# Mutating a nanobody against an SB domain-containing protein

A lone tryptophan sits in a helix of this target, an SB domain-containing protein from Pentapetalae, with leucines and charged side chains around it. The binder is a nanobody modelled against that surface. All structures and binding effects here are computed predictions, and none comes from a bench experiment.

Target: MLSEQIGEVANAIKKMSQNQLDVAELYKEVMEIEGFDEATLAHAFDYLVDKERVAKAFIVKSVKLKKLWLEDFLNRRESGY

Starting nanobody: QVQLVESGGGLVQPGGSLRLSCAASGFTFDVLLMSWVRQAPGEGFEWVSSILRSGRTYDGDSAKGRFTTSRDDAKNTLYLQMSNLQPEDTGVYYCATEYYDDDDLFETSWGQGTQVTVSS

A model of the two together, with the target as the first chain:
Amino acid sequence: MLSEQIGEVANAIKKMSQNQLDVAELYKEVMEIEGFDEATLAHAFDYLVDKERVAKAFIVKSVKLKKLWLEDFLNRRESGY
Amino acid sequence: QVQLVESGGGLVQPGGSLRLSCAASGFTFDVLLMSWVRQAPGEGFEWVSSILRSGRTYDGDSAKGRFTTSRDDAKNTLYLQMSNLQPEDTGVYYCATEYYDDDDLFETSWGQGTQVTVSS
């Protein structure tokens, strides 16, 4: 009885975390990208952490698509007002 | 805001084919990327494929040359043609569109998904 209740709560917590942005995973996925300096990656992370739908799409991208997004980020959002 | 509605999912036997559609509505002027993403029961999201505004596609390992992503700009619709489906392809398939809105703010819209079940 108690172990089943604990299992049900753990499963619910897992489902909630699967539906929420995993900030630690986002940080890892951003900061591991090669070809960009640390300040650029930190700016991208700060931008993404507040935009859940954008960040979720970023996390699942291939490395090539993550870099494409970062290049767009630099050319458009960081340099433009 | 772009609204996305996926369709075309269903039950299919191993080796079968399905064509998924993602109908986009709303006003967008600057789409960066449209993608298919899937989620098997109890698993995280897995990227399937993406298509750029230019029409160039990028395929994930799960597509393995079996899936073709295309778009029909006249109908504002993204397609995923899936062939030789296997039980491992079972899951909910989502489309996502990444774009700049009328205020030049970057946005990502996600659909609600369509279920694909591959089973004997």

Numbering runs sequentially along each chain, without an antibody numbering scheme. Every mutation is in the nanobody, and each variant is built on and compared with the reference, meaning the best design so far.

## 1. E98D

In CDR3, E98 forms a salt bridge with K61 in a target loop. With aspartate here, the nanobody is predicted to bind better, and this becomes the reference. D98 keeps the bridge on a side chain one methylene shorter, which may hold the charge at a more suitable distance.

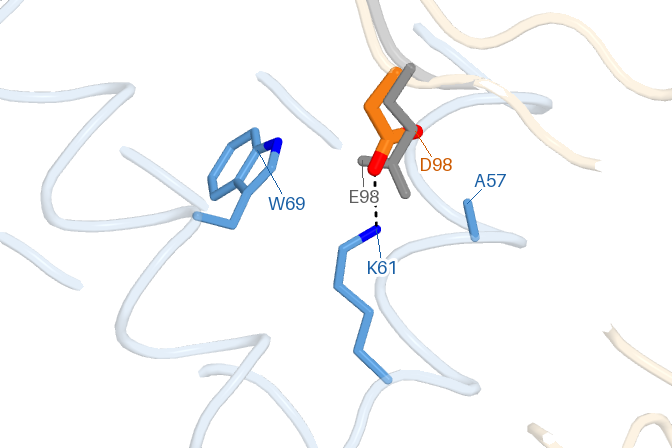
E98D near target A57, K61 and W69, with the old side chain gray, the new one orange and target residues blue. Each close-up shows one of several predicted models, with close polar atoms joined by dashes; only those that persist from model to model count as bonds in the text.

## 2. Y100D

CDR3's Y100 hydrogen-bonds to target D72 and rests against both D72 and R76. Predicted binding is far weaker with aspartate, so tyrosine stays. The variant has no reliable pose. It probably misses the ring's packing, and it may also repel D72.

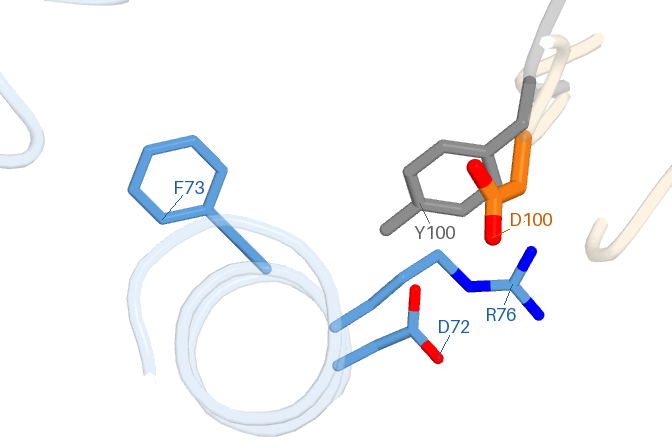
Y100D overlaid on the reference pose, beside target D72, F73 and R76.

## 3. D98N

Asparagine replaces the D98 that pairs with target K61. The predicted effect is strongly negative, and D98 is retained. No convincing complex emerges. Since the amide is nearly the same size as the acid, lost charge is the likely cause.

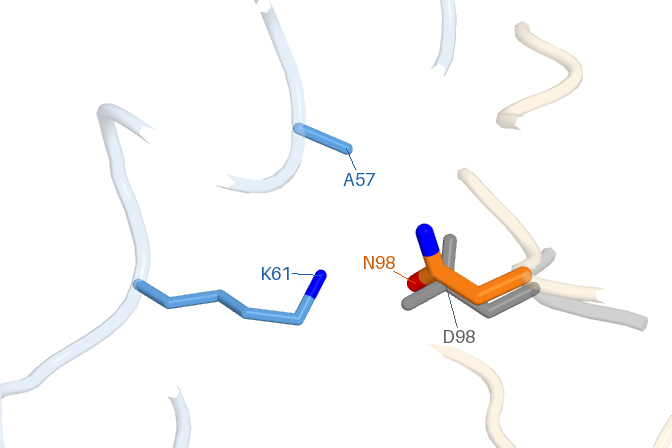
D98N superimposed on the reference pose, with target A57 and K61.

## 4. L33N

L33 in CDR1 lies against L65 on a target helix. This variant is predicted to bind much worse and is dropped. Its placement is uncertain, but a short polar side chain plausibly covers the target's leucine poorly.

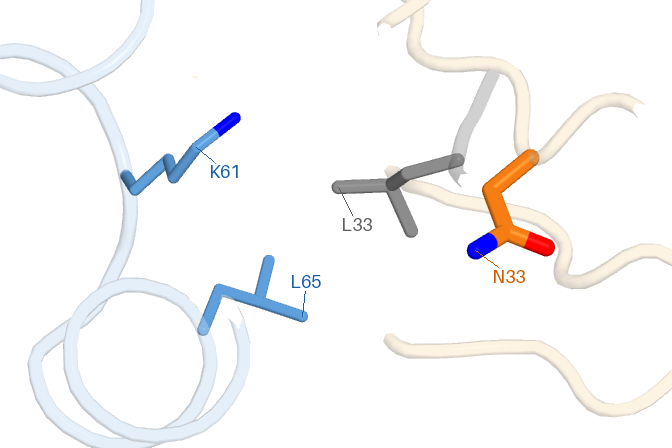
L33N shown with target K61 and L65.

## 5. Y100Q

Glutamine takes over from Y100, the partner of target D72 and R76. The mutation is predicted to destabilize the complex greatly and is discarded. Again there is no dependable pose. Glutamine is neutral and can donate hydrogen bonds, so the failure of both replacements suggests that the ring itself matters.

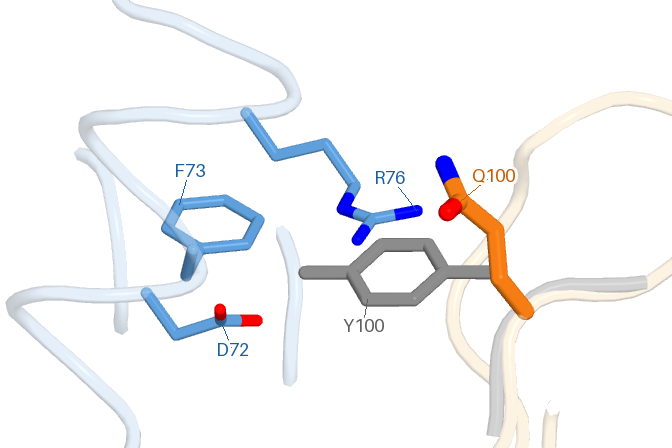
Y100Q placed on the reference pose, near target D72, F73 and R76.

## 6. R53P

The nanobody's R53, in CDR2, sits close to another positive charge, target R76. Proline makes predicted binding far weaker, so arginine remains. With no trustworthy pose the cause is unclear, though proline's backbone restrictions may distort CDR2 enough to outweigh any relief from repulsion.

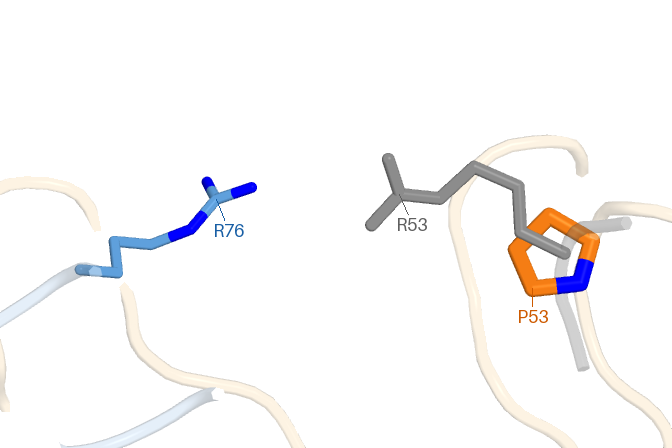
R53P overlaid on the reference pose, next to target R76.

## 7. M34E

M34 in CDR1 has no consistent contact with the target. The predicted effect of glutamate is positive, and M34E joins E98D in the reference. E34 makes no lasting contact either, so the interface does not explain the gain. An indirect influence on loop shape is possible.

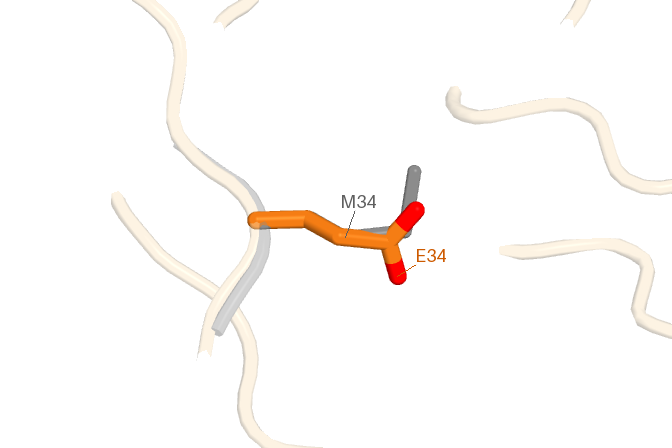
M34E, with no target residue near enough to draw.

## 8. D103Y

D103 belongs to CDR3 but does not steadily engage the target. Predicted binding is about the same with tyrosine, and the reference keeps D103. The ring finds no regular partner, which probably explains why so different a side chain matters so little.

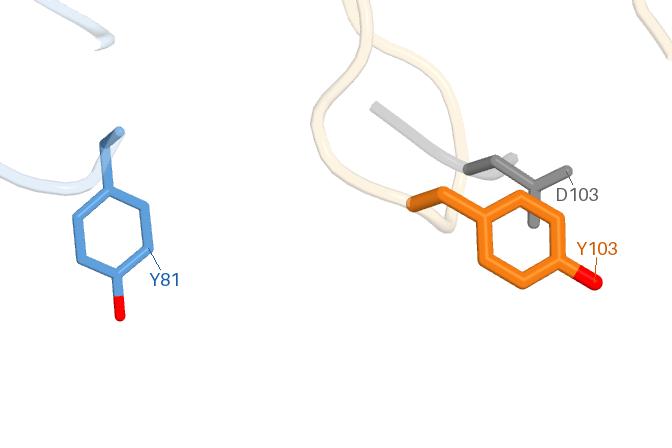
D103Y shown with target Y81.

## 9. F106Y

F106 in CDR3 packs against target Y47, V54 and W69, and makes a backbone hydrogen bond to Y47. Adding a hydroxyl leaves predicted binding essentially unchanged, so it is not adopted.

Y106 keeps the Y47 and W69 interactions and hydrogen-bonds to target D72, but loses V54. Elsewhere, nanobody L33 picks up target K61, while nanobody D104 loses its salt bridge to target R76. The gains and losses may cancel.

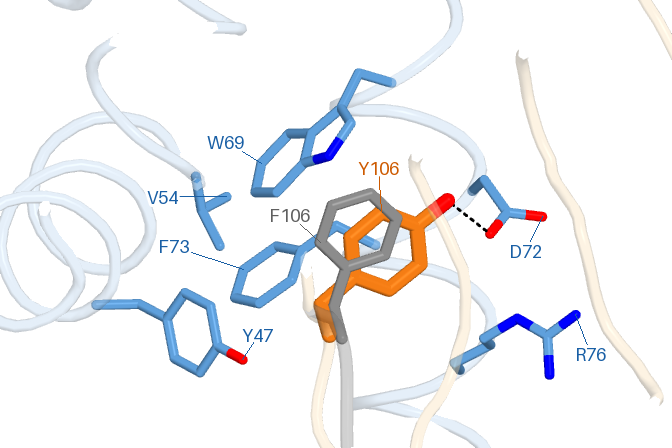
F106Y among target Y47, V54, W69, D72, F73 and R76.

## 10. S50L

The small S50 in CDR2 only grazes target L65. With leucine, the nanobody is predicted to bind far worse, and serine is kept. The variant cannot be placed with confidence. Although pairing leucines is chemically reasonable, there may be no room for the added bulk.

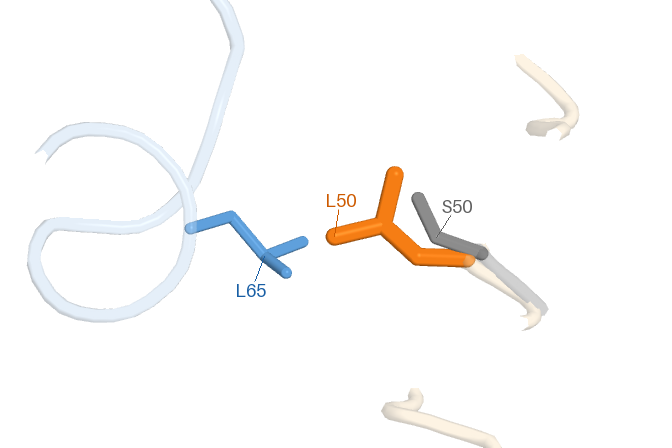
S50L superimposed on the reference pose, beside target L65.

## 11. T108I

T108 in CDR3 rests on target V54. Isoleucine has a large negative predicted effect and is not carried forward. No well-defined pose results. Both residues are beta-branched, so extra size or the missing hydroxyl could be responsible, and this variant cannot separate the two.

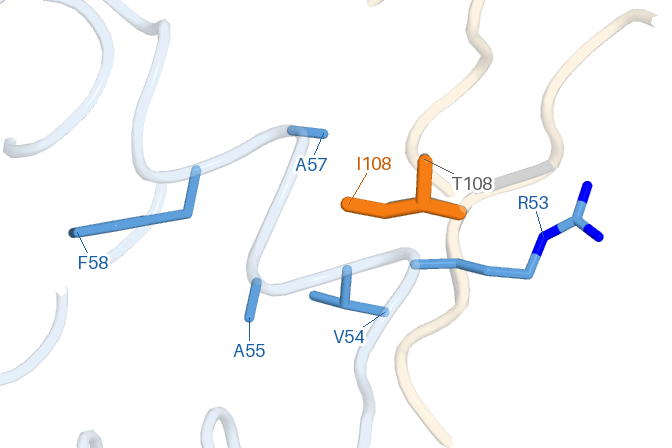
T108I placed on the reference pose, with target R53, V54, A55, A57 and F58.

## 12. F106L

Leucine replaces the F106 ring that touches target Y47, V54 and W69. This mutation is predicted to stabilize the complex and enters the reference.

L106 preserves the backbone hydrogen bond to Y47 and the packing against W69, while trading Y47 and V54 packing for F73. A smaller, branched hydrophobe may fit between the target's aromatics better than either phenylalanine or tyrosine.

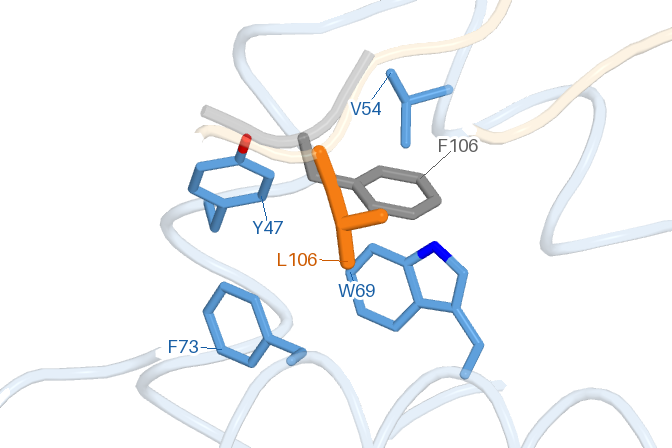
F106L surrounded by target Y47, V54, W69 and F73.

## 13. D30P

D30 in CDR1 forms a salt bridge with target R76. Proline has a roughly neutral predicted effect, and the reference stands. P30 has no persistent target contact, so this bridge appears dispensable, perhaps because nanobody D104 also pairs with R76 in the reference.

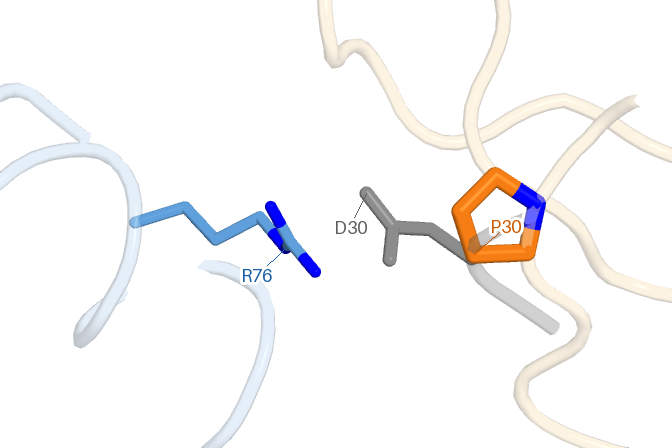
D30P shown with target R76.

## 14. D98E

Restoring glutamate lengthens the side chain that bridges to target K61, now with M34E and F106L present. Predicted binding is much weaker, so D98 stays.

The salt bridge survives, but nanobody L32 loses target W69, L106 loses target F73, and T108 loses target A57. The longer acid probably shifts how the loops sit, consistent with the preference for aspartate in variant 1.

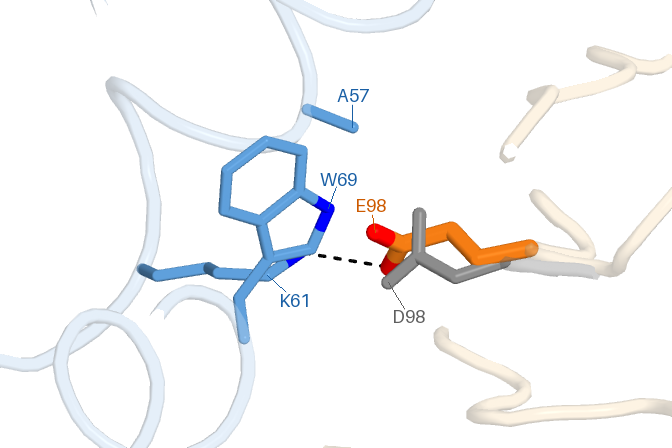
D98E near target A57, K61 and W69.

## 15. L52R

L52 in CDR2 leans on target L68. The arginine variant is predicted to bind about equally well, and leucine is retained. R52 still touches L68, presumably using its aliphatic stem in place of leucine's hydrocarbon surface.

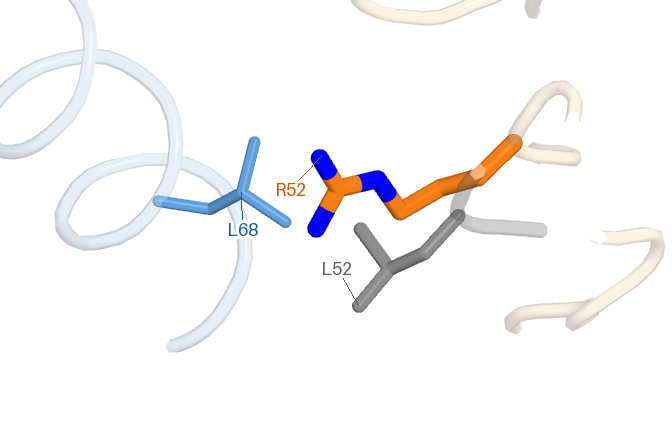
L52R beside target L68.

## 16. R56Y

The nanobody's R56, in CDR2, lies near the similarly charged target K64. Tyrosine makes no real difference to predicted binding and is left out. Y56 has no stable target contact. The repulsion it removes was probably mild, as is common between flexible, solvated side chains.

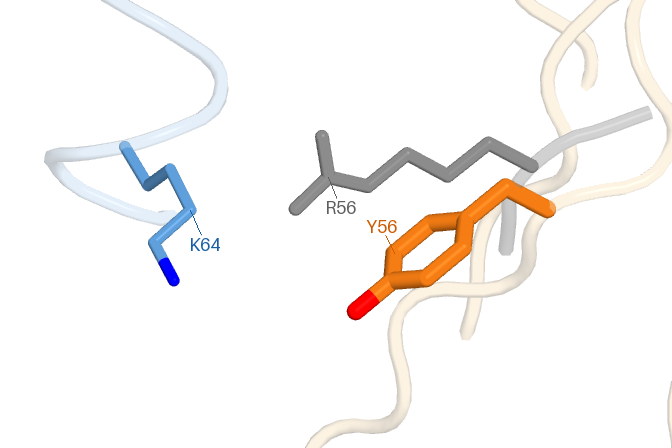
R56Y shown with target K64.

## 17. L33E

In the current reference, L33 packs against target K61 and L65. With glutamate, predicted binding holds about level, so L33 remains.

E33 still touches L65 and forms a salt bridge with K61, and nanobody L106 gains packing on target Y47. However, nanobody L32 loses target L68 and W69, and L52 also loses L68. Glutamate's longer stem and charge may let it compensate where asparagine could not.

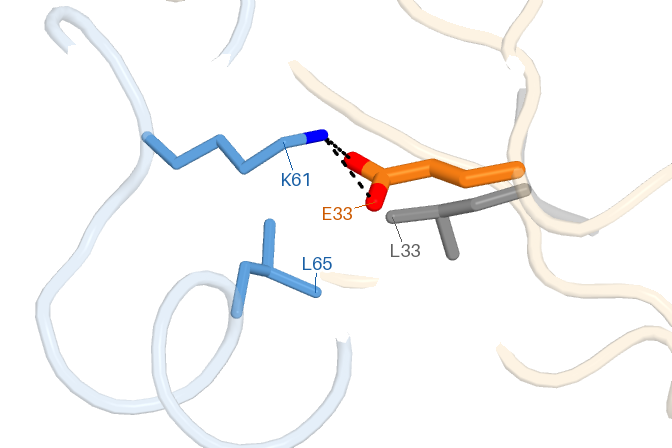
L33E next to target K61 and L65.

## The resulting design

The best design is variant 12, which carries M34E, E98D and F106L. It is predicted to bind far better than the starting nanobody, and its interface is modelled with confidence.

Final nanobody: QVQLVESGGGLVQPGGSLRLSCAASGFTFDVLLESWVRQAPGEGFEWVSSILRSGRTYDGDSAKGRFTTSRDDAKNTLYLQMSNLQPEDTGVYYCATDYYDDDDLLETSWGQGTQVTVSS

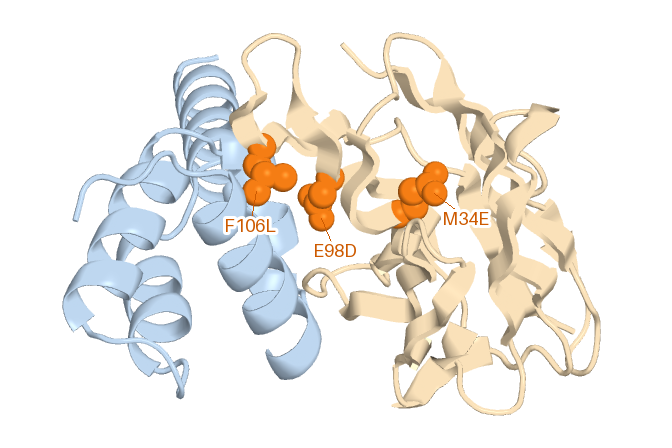
The whole final complex, with the target pale blue, the nanobody pale orange and side chains that differ from the start as orange spheres.

## What this target wants from a binder

The predictions favor a closely fitted CDR3. Position 98 calls for a short acid facing target K61, with both charge and length apparently important. Position 100 favors tyrosine against target D72 and R76. At 106, leucine suits target W69 and F73 better than the aromatics tried, while threonine at 108 fits beside target V54 and A57.

Around target L65 and L68, the models favor side chains with enough hydrocarbon to pack: leucine or glutamate at nanobody position 33, and leucine or arginine at 52. Serine is preferred to leucine at 50, and glutamate to methionine at 34, the latter without a contact to explain it.

Other modelled contacts were never mutated, so their contributions are unknown. They include framework W47 on target V60, S62 and L65, framework W110 on target R53, K56 and A57, and the salt bridge from E107 to target K51.

The predictions argue against asparagine at nanobody position 33, proline at 53, glutamate or asparagine at 98, losing the ring at 100, and larger hydrophobes at 50 or 108. Positions 30, 56 and 103 tolerate the replacements tried. Overall, they favor preserving the surrounding packing, since an added hydrogen bond or salt bridge brings no predicted gain here when neighboring contacts are lost.